Shaping a nanobody against a SnoaL-like protein

Our target is a SnoaL-like domain-containing protein from Actinomycetota: MGSDDVETVRSIYEAFARGDVDAVFAAMVDDIEWDESPGMPYGGVYHGREEIVSKVFGPILTDVDGFTAEPDEILPLGEDRVFAQGRHGGRGARGPVDARFVHLWTVRDGKVTRYQQLADTQRFREAVGR

Our starting binder is a nanobody of 118 residues: QVQLVESGGGLVQPGGSLRLSCVASGFTYGFSVMNWFRQAPGKEREFVAGVVIDDDFTYYADSVKGRFTVSRDDAKNTVYLQMNSLKPEDTGVYYCKRSSIGSRRPLWGQGTQVTVSS

Backbone model:
């Protein structure tokens, strides 16, 4: 249970790193809740692929060249959650992103139902200039 | 190797129209966007409009909403920018840019000049 959920989350980071967004969403329920830190340019709570792609992924790719989300640790957190911490990379119009993150993943029946990002919003905003 | 080539620029009178093309030669994997940027002399390059390739969502800078439209012809590996109701402030070099998750560097075209003048 716990190690399976960690591997599910690890596979999401690996899929994202290679740009396989179809595989990312295949690991999630259709109405996935995606909670971006309010202080990010993309801050808000989004539901489902259409909102996440249009409000988060698209804008990030417009703002940041070479955007990455690289976990340093992925650990079980209770029965149905996974904790991850790591670093965002890439370069915005005003400099390198180089912002740390924490992600909290909720996994039920082998699928992610909720994602929450806590991030160094100041470094991110300074890099993108907005 | 993937290359982007813009075309369709030119001299046009205010109120006129132009359609720019961005043809990609080669193939890129992964989730990506194709954006149009423009740069007037002495100014910074600015975002104009774009499309999320995988999900086909278009988006626009406020200064061009209602006047410019992004469209695609996937069989020709081409993204278009239809520019209507052109104004002198639309003058500049227009660049297409492709950005992908998993790629360290975006691809830029060489640019095409658009001049809106009497």
């Amino acid at each position: 249970m716990g190690s399976d959920d960690v591997e599910t989350v690890r596979s999401i980071y690996e899929a994202f790193a290679r740009g396989d967004v179809d595989a990312v969403f295949a690991a999630m329920v259709d109405d996935i809740e995606w909670d971006e830190s309010p202080g990010m340019p993309y801050g808000g709570v989004y539901h489902g692929r259409e909102e996440i792609v249009s409000k988060v992924f698209g804008p990030i790719l417009t703002d940041v060249d070479g955007f990455t989300a690289e976990p340093d640790e992925i650990l079980p957190l209770g029965e149905d959650r996974v904790f991850a911490q790591g670093r965002h990379g890439g370069r915005g119009a005003r400099g390198p992103v180089d912002a740390r993150f924490v992600h909290l993943w909720t996994v039920r029946d082998g699928k992610v139902t909720r994602y929450q990002q806590l991030a160094d919003t100041q470094r991110f905003r300074e890099a993108v200039g907005r | 190797q993937v290359q982007l080539v813009e075309s369709g620029g030119g001299l046009v009178q205010p109120g006129g129209s132009l359609r720019l093309s961005c043809v990609a030669s080669g193939f890129t994997y992964g989730f990506s966007v194709m954006n149009w940027f423009r740069q007037a002399p002495g100014k910074e390059r600015e975002f104009v409009a774009g499309v999320v390739i995988d999900d086909d969502f278009t988006y626009y800078a406020d200064s061009v909403k209602g006047r410019f439209t992004v469209s695609r012809d996937d069989a020709k590996n081409t993204v278009y920018l239809q520019m209507n109701s052109l104004k002198p402030e639309d003058t500049g070099v227009y660049y297409c840019k492709r950005s992908s998750i998993g790629s360290r560097r975006p691809l830029w075209g060489q640019g095409t000049q658009v001049t809106v003048s009497s």

Every structure and binding verdict here comes from computation, not experiment. Residues are numbered sequentially along each chain, without an antibody numbering scheme.

The site is largely helical. The target's F16, V21, V53, F57 and L61 form a hydrophobic patch, which the binder covers with F31 and V33 from CDR1, V52 from CDR2 and I101 from CDR3. The backbone of F31 also hydrogen bonds to that of target G19. Around the patch, binder N35 and Y59 hydrogen bond to target T62, while binder D55 and K97 form salt bridges with target R49 and D65, respectively. This nanobody is our first working design, and all substitutions are in the binder.

If we make F31→L + S32→T + N35→Q + I101→V, the binder is predicted to bind far less strongly. F31 and I101 shrink over the hydrophobic patch, and the amide facing target T62 gets longer. The mutant cannot be placed reliably on the target, so there are no new contacts to tell us which change matters.

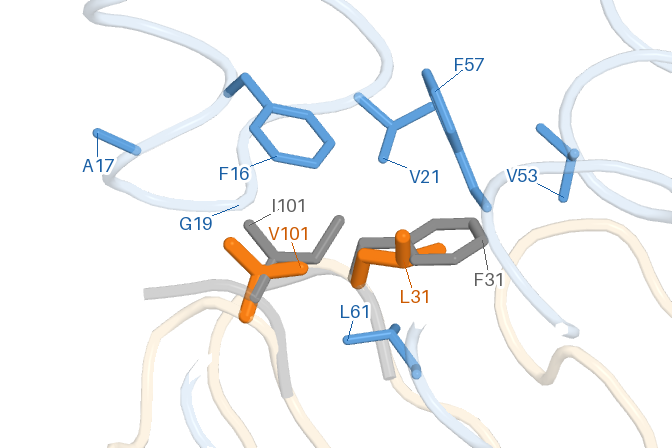
F31→L and I101→V near target F16, V21, F57 and L61, with old side chains gray, new ones orange and target residues blue. In every panel, a dashed line is a polar contact in that particular model; the text goes by what most predictions agree on, which may be fewer bonds.

With the working design as the baseline, G30→Y + F31→D + S32→W + V52→D sharply lowers predicted affinity. No dependable complex emerges. F31 and V52 both rest against target V53 beforehand, and burying carboxylates there is plausibly costly, though the bulky new aromatics may contribute too.

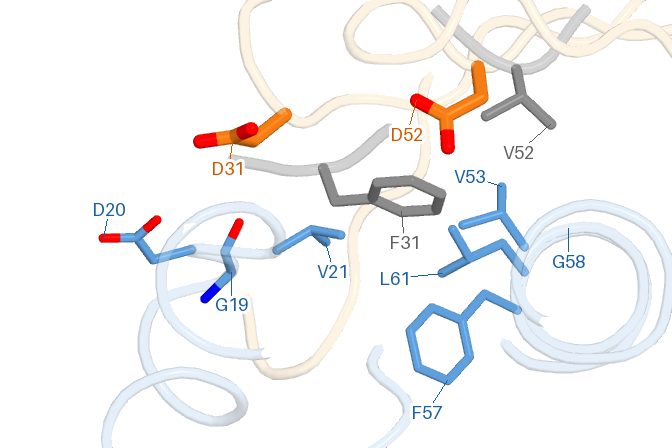
F31→D and V52→D with target V21, V53, F57 and L61.

If I had to sum up the prediction for S99→T in a word, it'd be better. In CDR3, serine only grazes target L61 and D65, whereas threonine settles against L61. Its extra methyl group probably fills a little space beside the leucine. This mutant becomes the working design.

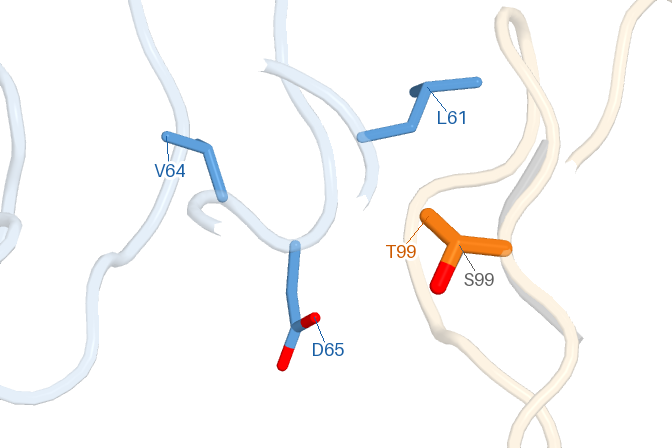
S99→T beside target L61, V64 and D65.

The N35→I mutant is compared with the working design, and its computed binding is far worse. Isoleucine still touches target T62 but cannot make asparagine's hydrogen bond, and new contacts between binder Y59 and target G58 do not compensate. Since this substitution stands alone, it suggests that the T62 hydroxyl needs a polar partner here.

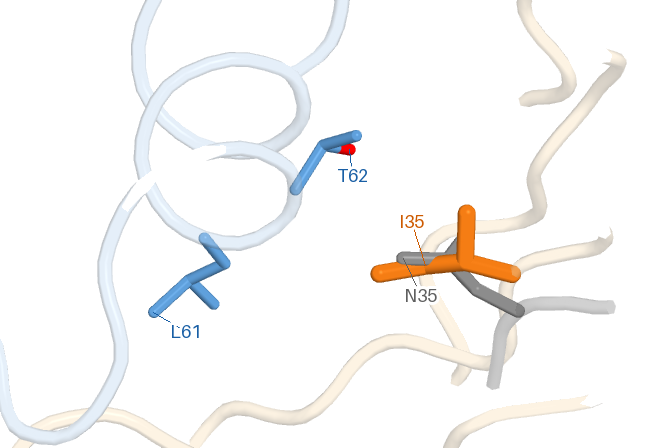
N35→I beside target L61 and T62.

If we introduce D55→N + F57→L + S100→G, we expect weaker binding. The neutral N55 loses the salt bridge to target R49 and most of the contact with V53, although binder D54 takes over the bridge. L57 still meets target S54, and position 100 stays marginal. The loosening at 55 may matter, but it is not isolated.

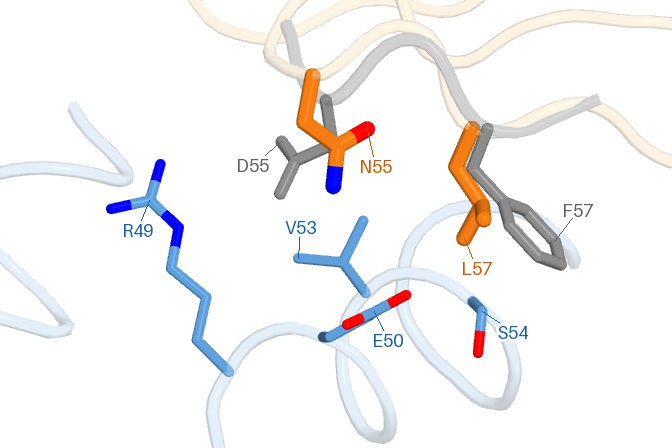
D55→N and F57→L with target R49, E50, V53 and S54.

Relative to the working design, S32→A + N35→Q + T99→I greatly lowers modelled affinity. No trustworthy binding geometry remains. Glutamine may be too long to reproduce the N35 bond to target T62, or isoleucine may fit less well than threonine beside target L61, but we cannot separate the changes.

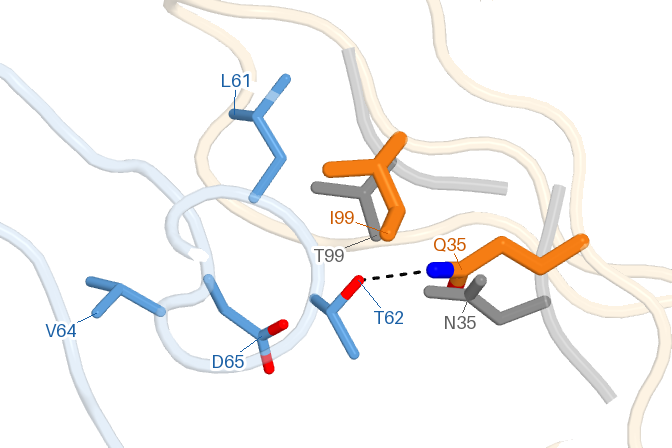
T99→I and N35→Q near target L61, T62 and D65.

My summary of the prediction for F31→Q + N35→Q + D54→W + I101→M is worse, by a wide margin. This mutant also lacks a reliable placement. It puts a polar group where F31 covers the patch and alters the partners of target T62 and F16, any of which could hurt.

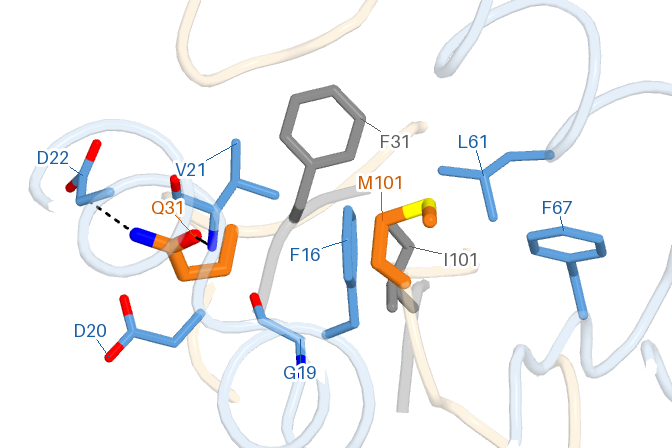
I101→M and F31→Q among target F16, G19, V21 and L61.

The G30→L + D56→S + I101→L + S103→E mutant is set against the working design, and its predicted binding is better. L30 lies against target G19, which glycine hardly reached, and L101 keeps the contacts with target F16, G19 and L61. Positions 56 and 103 have little contact before or after. Elsewhere, binder V33 gains target G58, while binder D55 lets go of R49 and V53. Added nonpolar contact is a plausible explanation, and we carry all four substitutions forward.

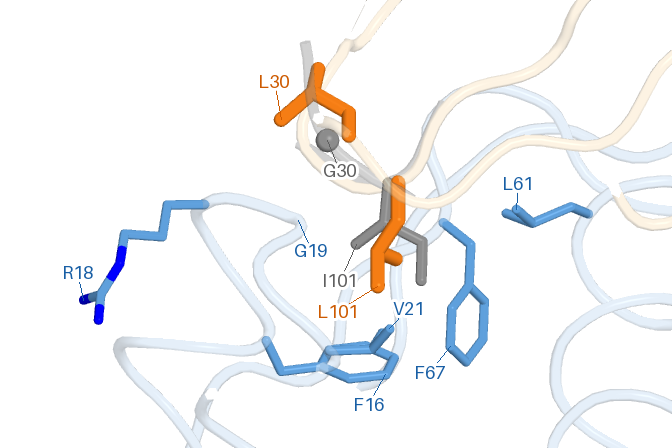
I101→L and G30→L with target F16, R18, G19 and L61.

If we make R105→E, the binder is predicted to bind about as strongly as before. This CDR3 arginine has no steady partner, whereas glutamate forms a salt bridge with target R91, and binder R104 adds a backbone hydrogen bond to the same residue. Perhaps these gains only repay the cost of shedding water. The working design keeps R105.

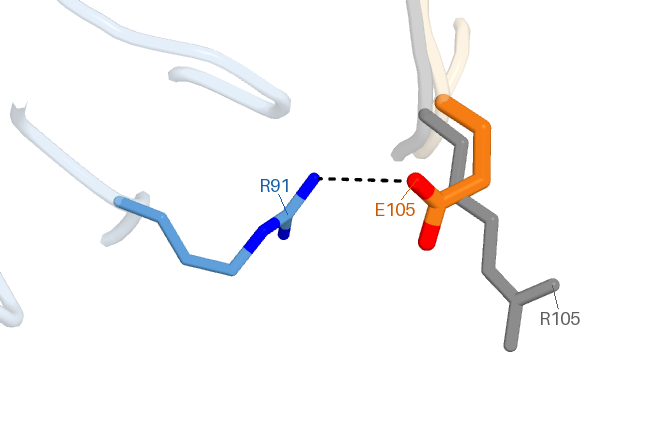
R105→E beside target R91.

Taking the working design as the baseline, L30→F + F31→L + D54→S lowers computed affinity. F30 adds contact with target R18. L31 keeps the backbone bond to target G19 but no longer reaches V53. S54 gives up a salt bridge with target R49, while relieving a like-charge approach to D22. The smaller side chain at 31 and the lost bridge are both reasonable suspects.

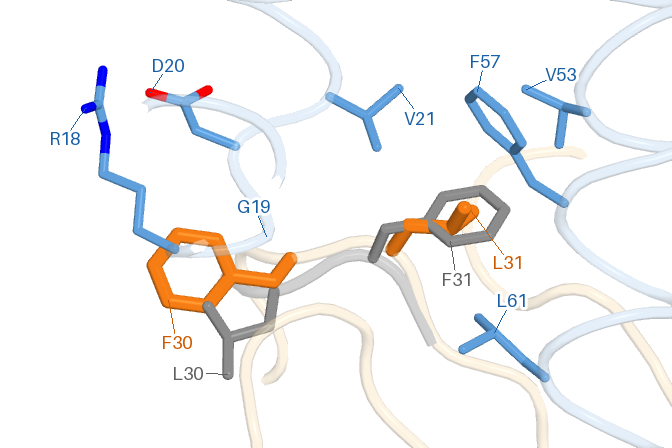
F31→L and L30→F with target R18, G19, V21, V53 and F57.

In a word, the prediction for D55→E + F57→G + R105→E is better. The longer E55 reaches target R49 and V53, despite sitting near the negative D22, and E105 pairs with target R91. Binder position 57 loses its ring and most of its contact with target S54. Meanwhile, binder S56 hydrogen bonds to target E50, and binder Y59 moves its hydrogen bond from T62 to the S54 backbone. Because R105→E alone is neutral, the gain probably depends on the changes in CDR2. All three substitutions enter the working design.

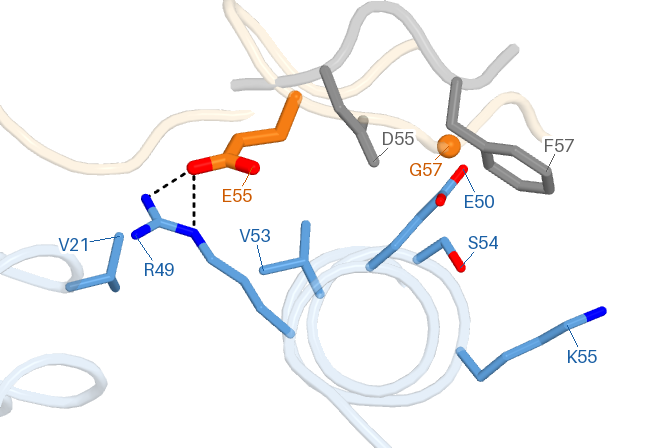
D55→E and F57→G near target R49, E50, V53 and S54.

The S56→T + Y59→R + T99→K + L101→Y mutant is weighed against the working design, and its modelled binding is far worse. K99 gains a salt bridge with target D65, and Y101 reaches target F67, T68 and A69. But the binder shifts, CDR1 loses contacts with target G19, V53 and G58, and the hydrogen bonds to target E50 and S54 disappear. The larger CDR3 side chains may win their new contacts at the expense of the overall fit.

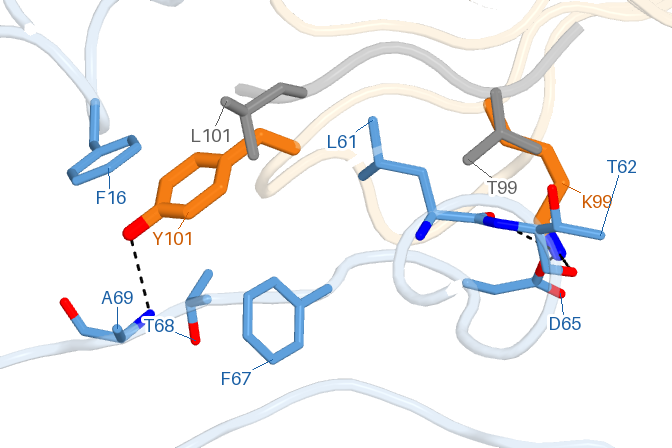
L101→Y and T99→K among target F16, L61, D65, F67 and A69.

If we apply D54→G + S56→D + G57→S + E105→Y, the expected result is weaker binding. D56 loses serine's hydrogen bond to target E50, and Y105 loses the bridge to target R91. S57 gains contact with target S54, while binder position 54 has no steady partner either way. Repulsion between D56 and target E50 could contribute.

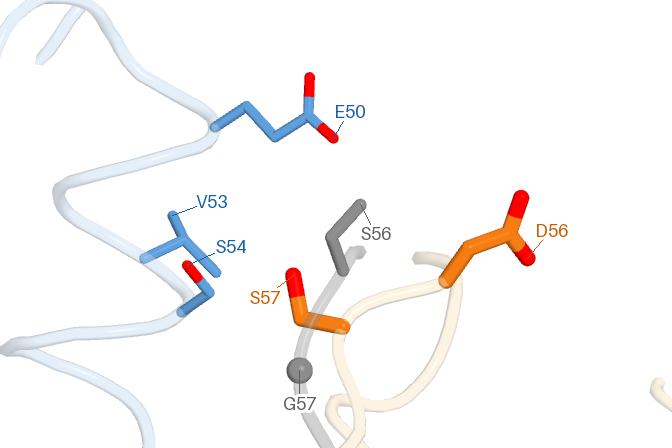
S56→D and G57→S with target E50, V53 and S54.

Against the working design, Y29→F + L30→R + T99→S + L101→H steeply lowers predicted affinity. R30 and H101 hydrogen bond to the target backbone at R18 and F16, respectively, and S99 still meets target L61. However, position 101 leaves L61, and binder F31 loses its backbone bond to G19. Polar contacts seem a poor exchange for a close hydrophobic fit here.

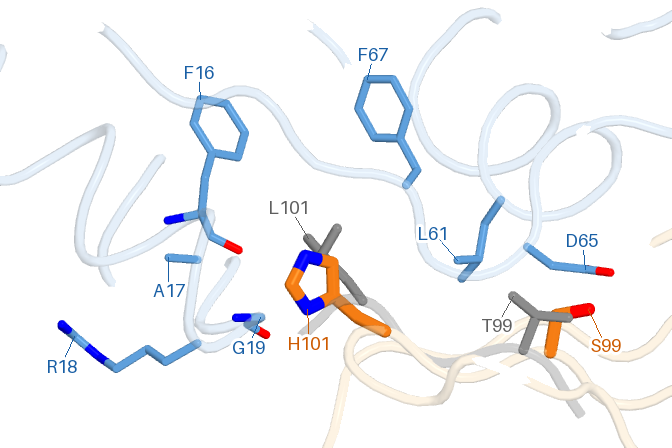
L101→H and T99→S near target F16, A17, G19 and L61.

Put briefly, the prediction for L30→G + S56→D + T99→I is much worse. G30 gives up most of the contact with target G19, and D56 replaces a hydrogen bond with a negative charge beside target E50. I99 still rests on target L61, so the contacts point more toward the other two substitutions, without clearing it.

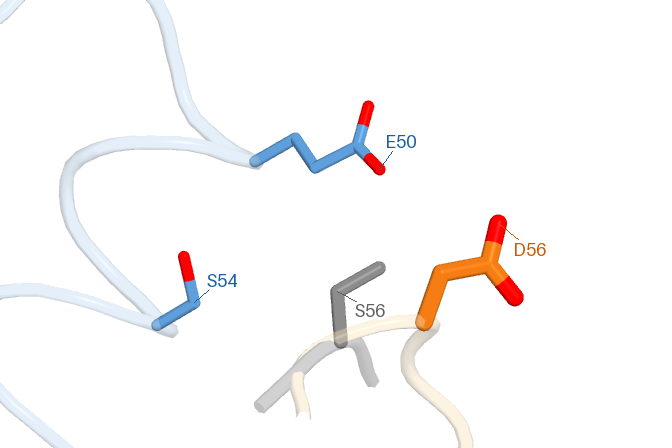
S56→D beside target E50 and S54.

The best design overall carries G30→L + D55→E + D56→S + F57→G + S99→T + I101→L + S103→E + R105→E. It has a confidently modelled interface and is predicted to bind far better than the start.

Here is its sequence: QVQLVESGGGLVQPGGSLRLSCVASGFTYLFSVMNWFRQAPGKEREFVAGVVIDESGTYYADSVKGRFTVSRDDAKNTVYLQMNSLKPEDTGVYYCKRTSLGEREPLWGQGTQVTVSS

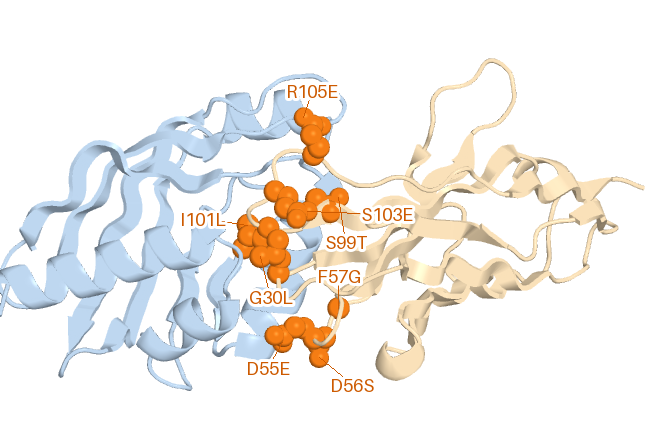
The whole final complex, with the target pale blue, the binder pale orange and side chains that differ from the start as orange spheres.

So what does this target want? The predictions favor a closely fitted cover over its patch around F16, G19, V21 and L61: an aromatic F31, aliphatic L30, V33 and L101, and a small T99. They also favor asparagine at binder position 35 to hydrogen bond with target T62. The preferences at 35 and 99 rest on single substitutions, while the rest are inferred from contacts and combined changes.

At the rim, the favored design pairs an acidic E55 with target R49, a small hydroxyl-bearing S56 with target E50, Y59 with target S54 and a basic K97 with target D65, and it needs no ring at binder position 57. The predictions argue against a nonpolar residue at 35 and, less directly, against glutamine there, smaller or polar residues at 31, polar rings at 101, bulk at 99 and an acid facing target E50. An added salt bridge, like that of E105 with target R91, need not improve predicted binding by itself.